The surface this binder covers is mostly helical and lies toward the C-terminal end of the target, a Maribacter protein of the "sensors of blue-light using FAD" family. It mixes leucine, valine and phenylalanine with polar and charged side chains. Every structure and binding effect we discuss is computed, and none is measured.

The target sequence is: MKTVLYISEALHTFTAQELKELSFSSTLKNKAKGISGYLYYKDKHFLQYVEGDEQYINELINTIKTDPRHRFIMAIEENSLDDRRFPDWGMKSIAEVMFNNSVVETTIIKTLTLFKENNLTLSASSKSQLFRLMDELSVSVQA

Our starting design, a 77-residue minibinder, is: DDEFRSFFDDDDDDVAFNEASIRRYRTARRRIRPLLRALVRDVPSPETLRELRRIFFRPLDRLERRIERAAARAAAQ

Predicted complex (target, then binder):
């Protein structure tokens, strides 16, 4: 299975209602294509994690990149996942963020932004460790 | 949707002291340290390395203080 971590900056501050609508719409479309994942938003920054079939993931990423509501910062990908991290996509993930500290998500966003701003390249080891944080997130939100 | 808005306006002064909060803190700390060790090798500039360390340690310090305050409130009752 292909996995992507995608970081972007919102071009306006999203309201709670806008985020609910985005999460709901994305969940319906992605579930139909066997795409699951996790959406995080804070301080005009998105972290989007998606997992699924490579072809559908590639199509989704192209759609996300062309969305005028946000600006692309950076993405990393792996094609090595055996079992889904977030089989219950969408509203559940947003609810977990509402009640939890956002240290992991914020650290990922700030790290990838720093690498982009300094034109740095993430090694395969660093990418692997970033995706391992998603392992820990999936356990904490789903257990 | 006051719960939803509270999250997005969040200065997190009221982390509840419970098993879930402690588990998330321990998980974050356990995984973030190996990640930082890997990332340090990718960053050649001392100035950029200093900023990377701030990204990792500032939020952990803030989270730790919140957990300590919550534990102190629970012990006082």
């Amino acid at each position: 299975m292909k996995t992507v971590l995608y970081i972007s900056e919102a071009l306006h501050t999203f309201t709670a209602q806008e985020l609910k609508e985005l999460s709901f719409s994305s969940t319906l479309k992605n579930k139909a294509k066997g795409i699951s994942g996790y959406l995080y938003y804070k301080d005009k920054h998105f972290l989007q994690y998606v997992e699924g079939d490579e072809q559908y993931i590639n199509e989704l990423i192209n759609t996300i990149k062309t969305d005028p509501r946000h600006r692309f910062i950076m993405a990393i990908e792996e094609n090595s996942l055996d079992d889904r991290r977030f089989p219950d996509w969408g509203m559940k993930s947003i609810a977990e963020v509402m009640f939890n500290n956002s240290v992991v998500e914020t650290t990922i966003i700030k790290t990838l932004t720093l690498f982009k701003e300094n034109n740095l390249t993430l090694s395969a080891s660093s990418k692997s460790q970033l995706f391992r944080l998603m392992d820990e997130l999936s356990v904490s939100v789903q257990a | 949707d006051d719960e939803f808005r509270s999250f997005f306006d969040d200065d997190d002064d009221d982390v509840a002291f419970n098993e879930a909060s402690i588990r998330r803190y321990r998980t974050a700390r356990r995984r973030i340290r190996p990640l930082l060790r890997a990332l340090v090798r990718d960053v050649p500039s001392p100035e950029t390395l200093r900023e990377l360390r701030r990204i990792f340690f500032r939020p952990l310090d803030r989270l730790e203080r919140r957990i300590e305050r919550a534990a102190a409130r629970a012990a006082a009752q």

The binder's second helix runs along target E136, L133, L130 and S126, while its third lies against T107, K110 and L114. In each round, a script makes substitutions in the binder's best design so far, which we call the parent sequence.

Are R24F, R31M and V43A likely to make the binder stickier toward the target? No, likely less sticky. Binder position 24 trades target N100 for V103, and M31 stays against L133 and E136 but cannot form arginine's salt bridge to E136. The small A43 keeps target F115 and loses L120, as the binder settles differently. Any of these changes could contribute, and we keep the starting design.

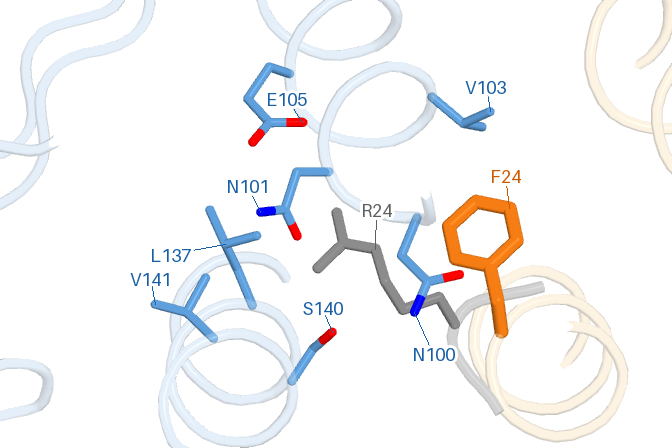
R24F near target N100 and V103, with the old side chain in gray, the new one in orange and target residues in blue. In every panel, a dashed line is a polar contact in that particular model; the text follows the consensus of the predictions, so the two can differ.

Does the variant with F4W and L35P lose affinity for the target? Yes, a great deal is predicted to be lost. No reliable complex emerges. Binder F4 has no lasting contact beforehand, but L35 rests against target Q129, L130 and L133. Proline there probably both removes a hydrophobic contact and disrupts the second helix, though W4 may share the blame.

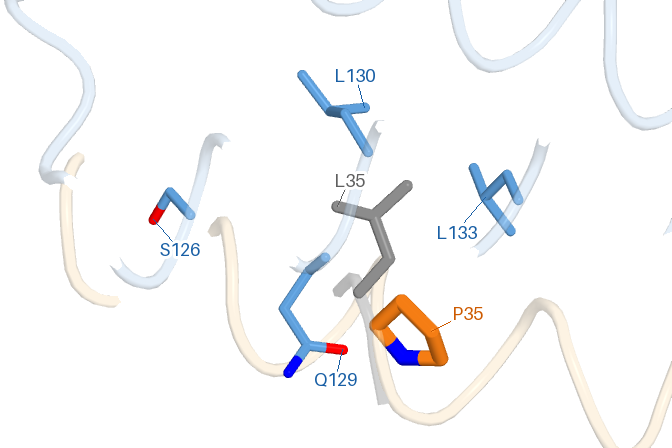
L35P beside target S126, Q129, L130 and L133.

How would you classify the effect of T27G, I32L and L39I on interface affinity: enhancing, neutral or detrimental? Enhancing, by prediction. G27 gives up threonine's contact with target E136. Binder I32 only grazes the target, whereas L32 sits against V104 and T107. I39 keeps target F115 and S126 and exchanges T111 for L122, and the repositioned binder brings its Y25 and A28 to V103. Reshaped hydrophobic side chains plausibly fit better, but we cannot divide the credit. All three substitutions enter the parent sequence.

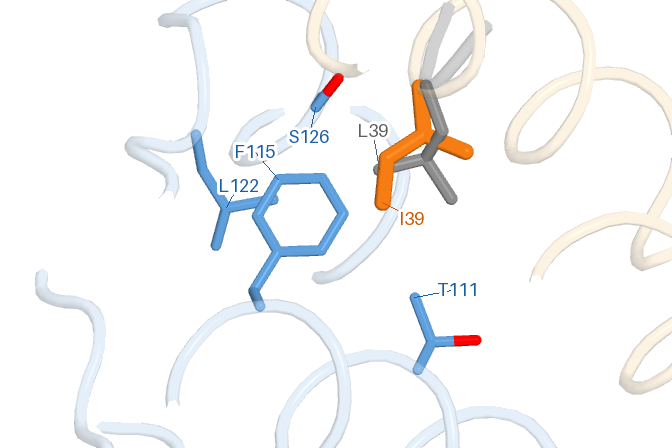
L39I among target T111, F115, L122 and S126.

Do F8S, A38Q and V43M give a better binder, a worse one or an equivalent? A much worse one, as modelled, with no trustworthy placement on the target. In the parent sequence, F8 makes no regular contact, A38 lies against target S125, and V43 meets F115 and L120. Longer side chains at 38 and 43 may crowd that end of the interface.

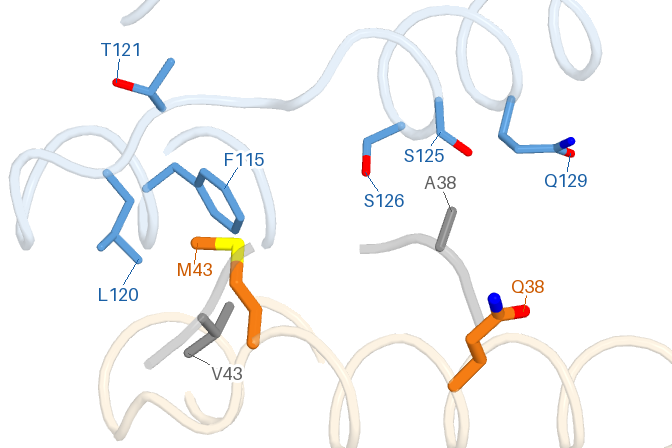
A38Q and V43M near target F115, L120 and S125, with the variant overlaid on the earlier design's pose.

Should we expect S6P and F7L to make the binder stickier? No, its grip is likely unchanged. Position 6, in the first helix, stays clear of the target, and L7 touches target K110 just as phenylalanine does. The aromatic ring appears dispensable, and the parent sequence stands.

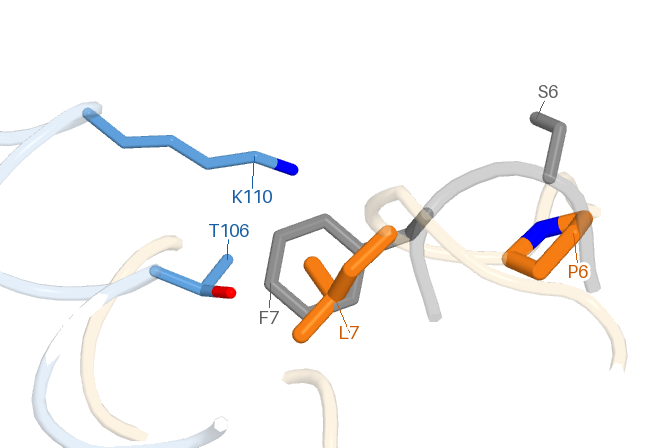
F7L and S6P with target T106 and K110.

Do F7L, R24D and R31V cost the binder affinity? No, predicted affinity is preserved. This time L7 leaves target K110, and neither residue at 24 holds a contact. V31 keeps target E136 and adds L133, while small contacts come and go elsewhere. Neither arginine seems essential in this parent sequence, which we retain.

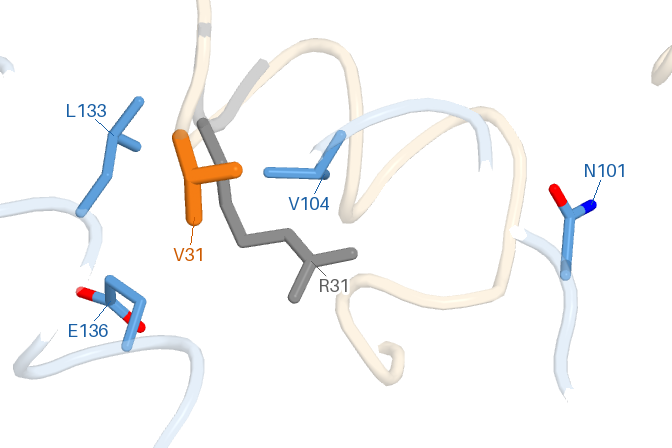
R31V beside target L133 and E136.

Is the effect of S6T and L52A enhancing, neutral or detrimental? Strongly detrimental, in the prediction. Position 6 touches nothing on the target before or after. Binder L52, in the third helix, lies against target T111 and L114, but alanine scarcely reaches L114, and binder I39 also loses L122. A gap in the hydrophobic interface is the likeliest explanation.

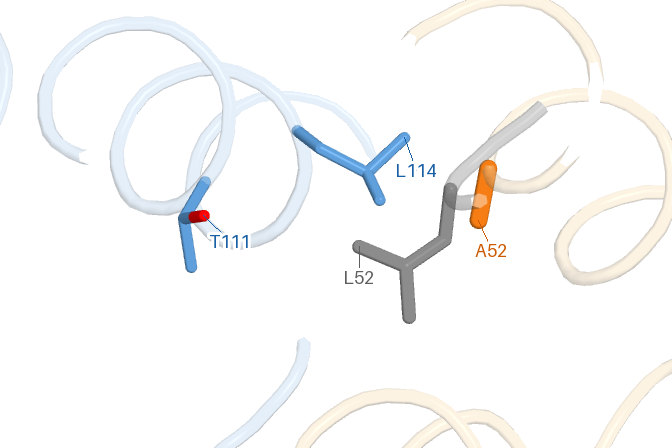
L52A facing target T111 and L114.

How do you rate F8W with L52M: better, worse or equivalent? Far worse, by computation. The variant finds no dependable position, so we have only the old contacts: nothing consistent for F8, and target T111 and L114 for L52. Flexible methionine may replace leucine's branched shape poorly, or the bulky tryptophan may interfere.

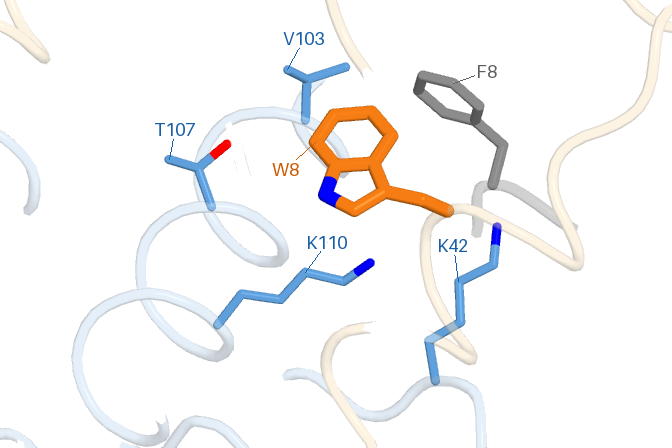
F8W with target K42, V103, T107 and K110, the variant overlaid on the earlier design's pose.

Are F7M and P34R likely to make the binder stickier? Yes, likely stickier. Position 7 moves from target K110 to T106, and R34, like the proline before it, only brushes Q129. Binder R24 gains target S140 and R31 gains R132, despite their like charges, while some contacts with V103 and V104 disappear. These exchanges do not clearly explain the gain, though removing a proline may steady the second helix. Both substitutions join the parent sequence.

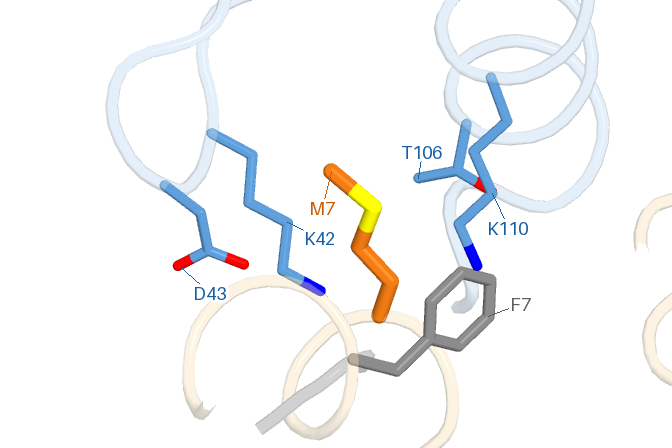
F7M near target T106 and K110.

Does affinity fall with E51R and F56H? Yes, it is predicted to fall sharply. Binder E51 rests against target L114, which R51 only skims. H56 keeps T107, adds K110 and L114, and hydrogen-bonds to T111. However, the binder moves, its I39 loses target L122 and S126, and its T48 loses a hydrogen bond to N118. The new polar contact apparently cannot make up for the altered fit.

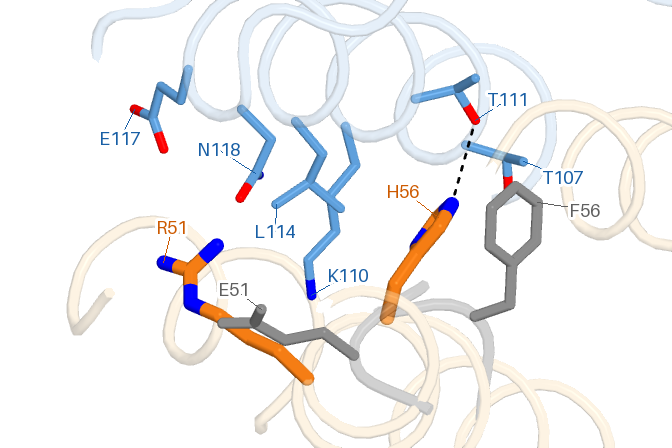
F56H and E51R near target T107, T111 and L114, with the old binder overlaid on the new pose.

Where do R24G and L35F belong: enhancing, neutral or detrimental? Neutral, as computed. G24 loses target S140, while F35 keeps Q129 and L130 and reaches T111 and L133 as well. The salt bridge from binder R31 to target E136 disappears. Position 35 seems to have room for a ring, although gains and losses may be cancelling. The parent sequence stays.

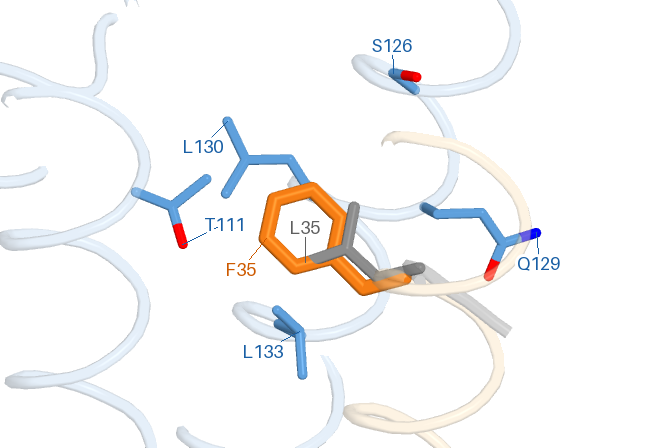
L35F among target T111, Q129, L130 and L133.

Is a binder carrying S6K and D42L better, worse or equivalent? Much worse, we predict, and no credible complex forms. S6 has no stable partner, but D42, at the end of the second helix, hydrogen-bonds to the backbone of target S123 and to the S123 and S126 side chains. It also touches F115 and L122. Leucine can make none of those bonds, which probably accounts for much of the loss.

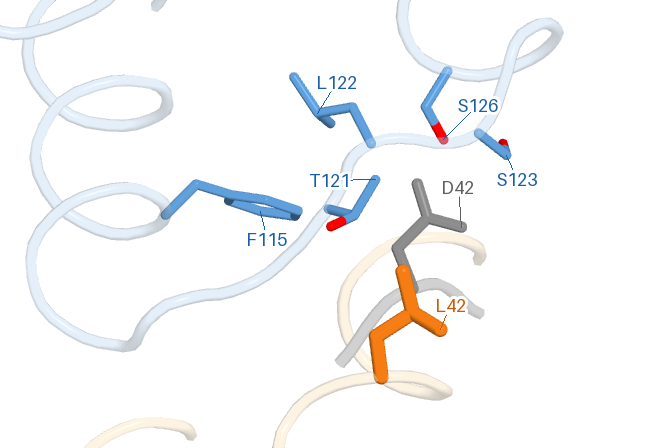
D42L beside target F115, L122, S123 and S126.

Would F8K and T48I make the binder stickier? No, stickiness is likely about the same. Position 8 stays off the target. I48 keeps threonine's contacts with target L114 and N118 but lacks its hydrogen bond to N118, so that bond looks expendable. Neither substitution is kept.

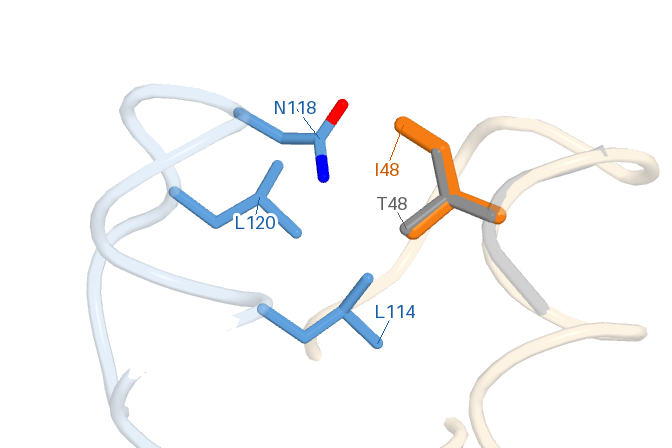
T48I near target L114, N118 and L120.

Does the variant with M7I, V43I and R66P lose affinity? Yes, the predicted loss is large. I7 lets go of target T106, P66 lets go of N101, and binder T48 loses its close fit against N118. I43 still meets F115 and L120. Proline may distort the third helix, but this round cannot separate the three effects.

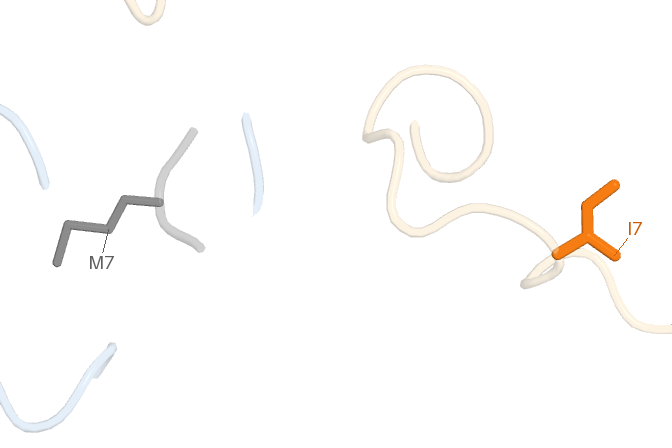
M7I, with the old binder overlaid on the new pose and no target residue near enough to draw.

Would you call D42R, E51Q and F56Y enhancing, neutral or detrimental? Severely detrimental, as modelled. R42 touches only target S123 and makes none of aspartate's hydrogen bonds, and nearby binder I39 and V43 lose contacts too. Q51 keeps target L114, while Y56 keeps T107 and bonds to T111. The loss again points to D42, though the tyrosine may contribute.

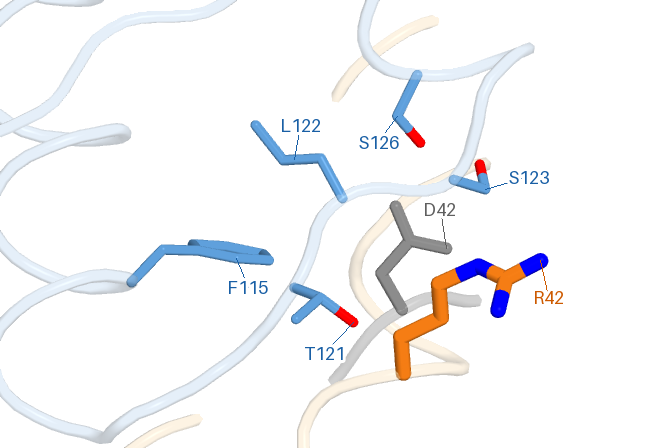
D42R beside target F115, L122, S123 and S126.

What is your verdict on E3D and R24H: better, worse or equivalent? Equivalent, by prediction. Shortening E3 removes a faint contact with target D43, and H24 only grazes E136 and S140, where arginine rests against S140. Both positions seem peripheral, and we keep the parent sequence.

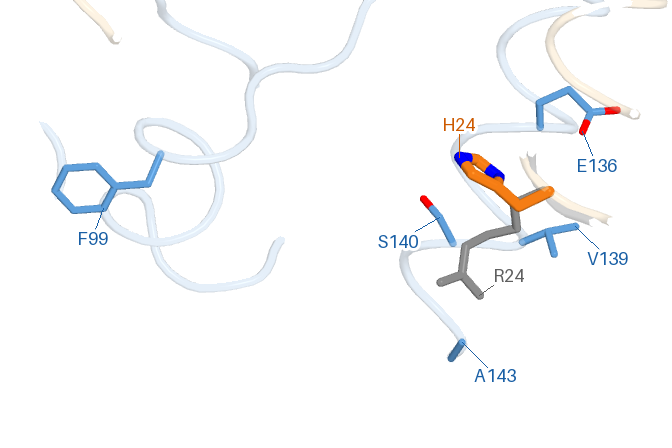
R24H near target E136 and S140.

Are S6H, M7L and R31Y likely to make the binder stickier? No, likely far less sticky. H6 stays off the target, and L7 swaps target T106 for K110. Y31 keeps L133 and E136 but loses R132 and the salt bridge. The binder also moves, pulling its I39 off target L122 and S126 and its V43 off F115. Since valine is tolerated at 31 in an earlier round, that displacement, perhaps caused by the bulky ring, is a better suspect than the missing charge.

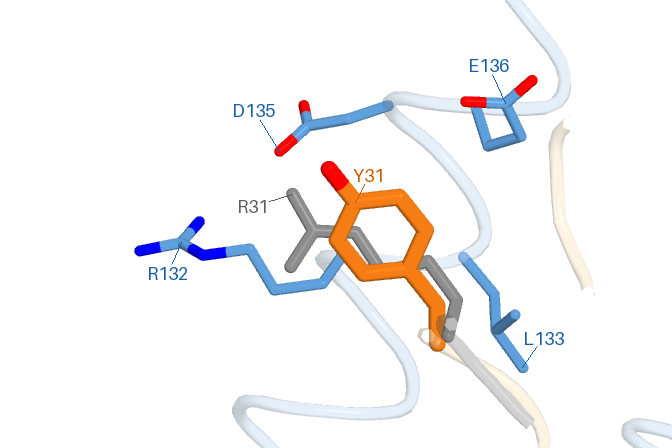
R31Y beside target R132, L133, D135 and E136.

The best design overall carries T27G, I32L and L39I together with F7M and P34R. It is predicted to bind far better than the starting design, and its interface is modelled with confidence.

Its sequence is: DDEFRSMFDDDDDDVAFNEASIRRYRGARRRLRRLLRAIVRDVPSPETLRELRRIFFRPLDRLERRIERAAARAAAQ

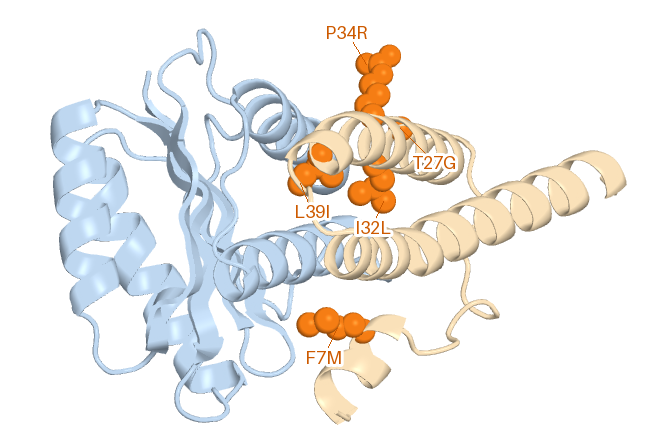
The whole final complex, with the target in pale blue, the binder in pale orange and side chains that differ from the start as orange spheres.

So what does this target want from a binder? The predictions favor hydrophobic side chains along the second helix: L32 against target T107 and L133, leucine or phenylalanine at 35 against Q129 and L130, and I39 against F115 and L122. They favor a short hydrogen-bond acceptor, D42, at target S123 and S126, followed by V43 against F115 and L120. On the third helix, they favor L52 and I55 against target L114 and F56 against T107. Binder position 24 accepts varied side chains, while the R31 salt bridge and the T48 hydrogen bond appear optional.

Because substitutions always come in groups here, the cautions are inferences. The predictions argue against replacing D42, V43 or L52, against polar rings at 56, against tyrosine at 31, and against proline within the two helices that carry the interface.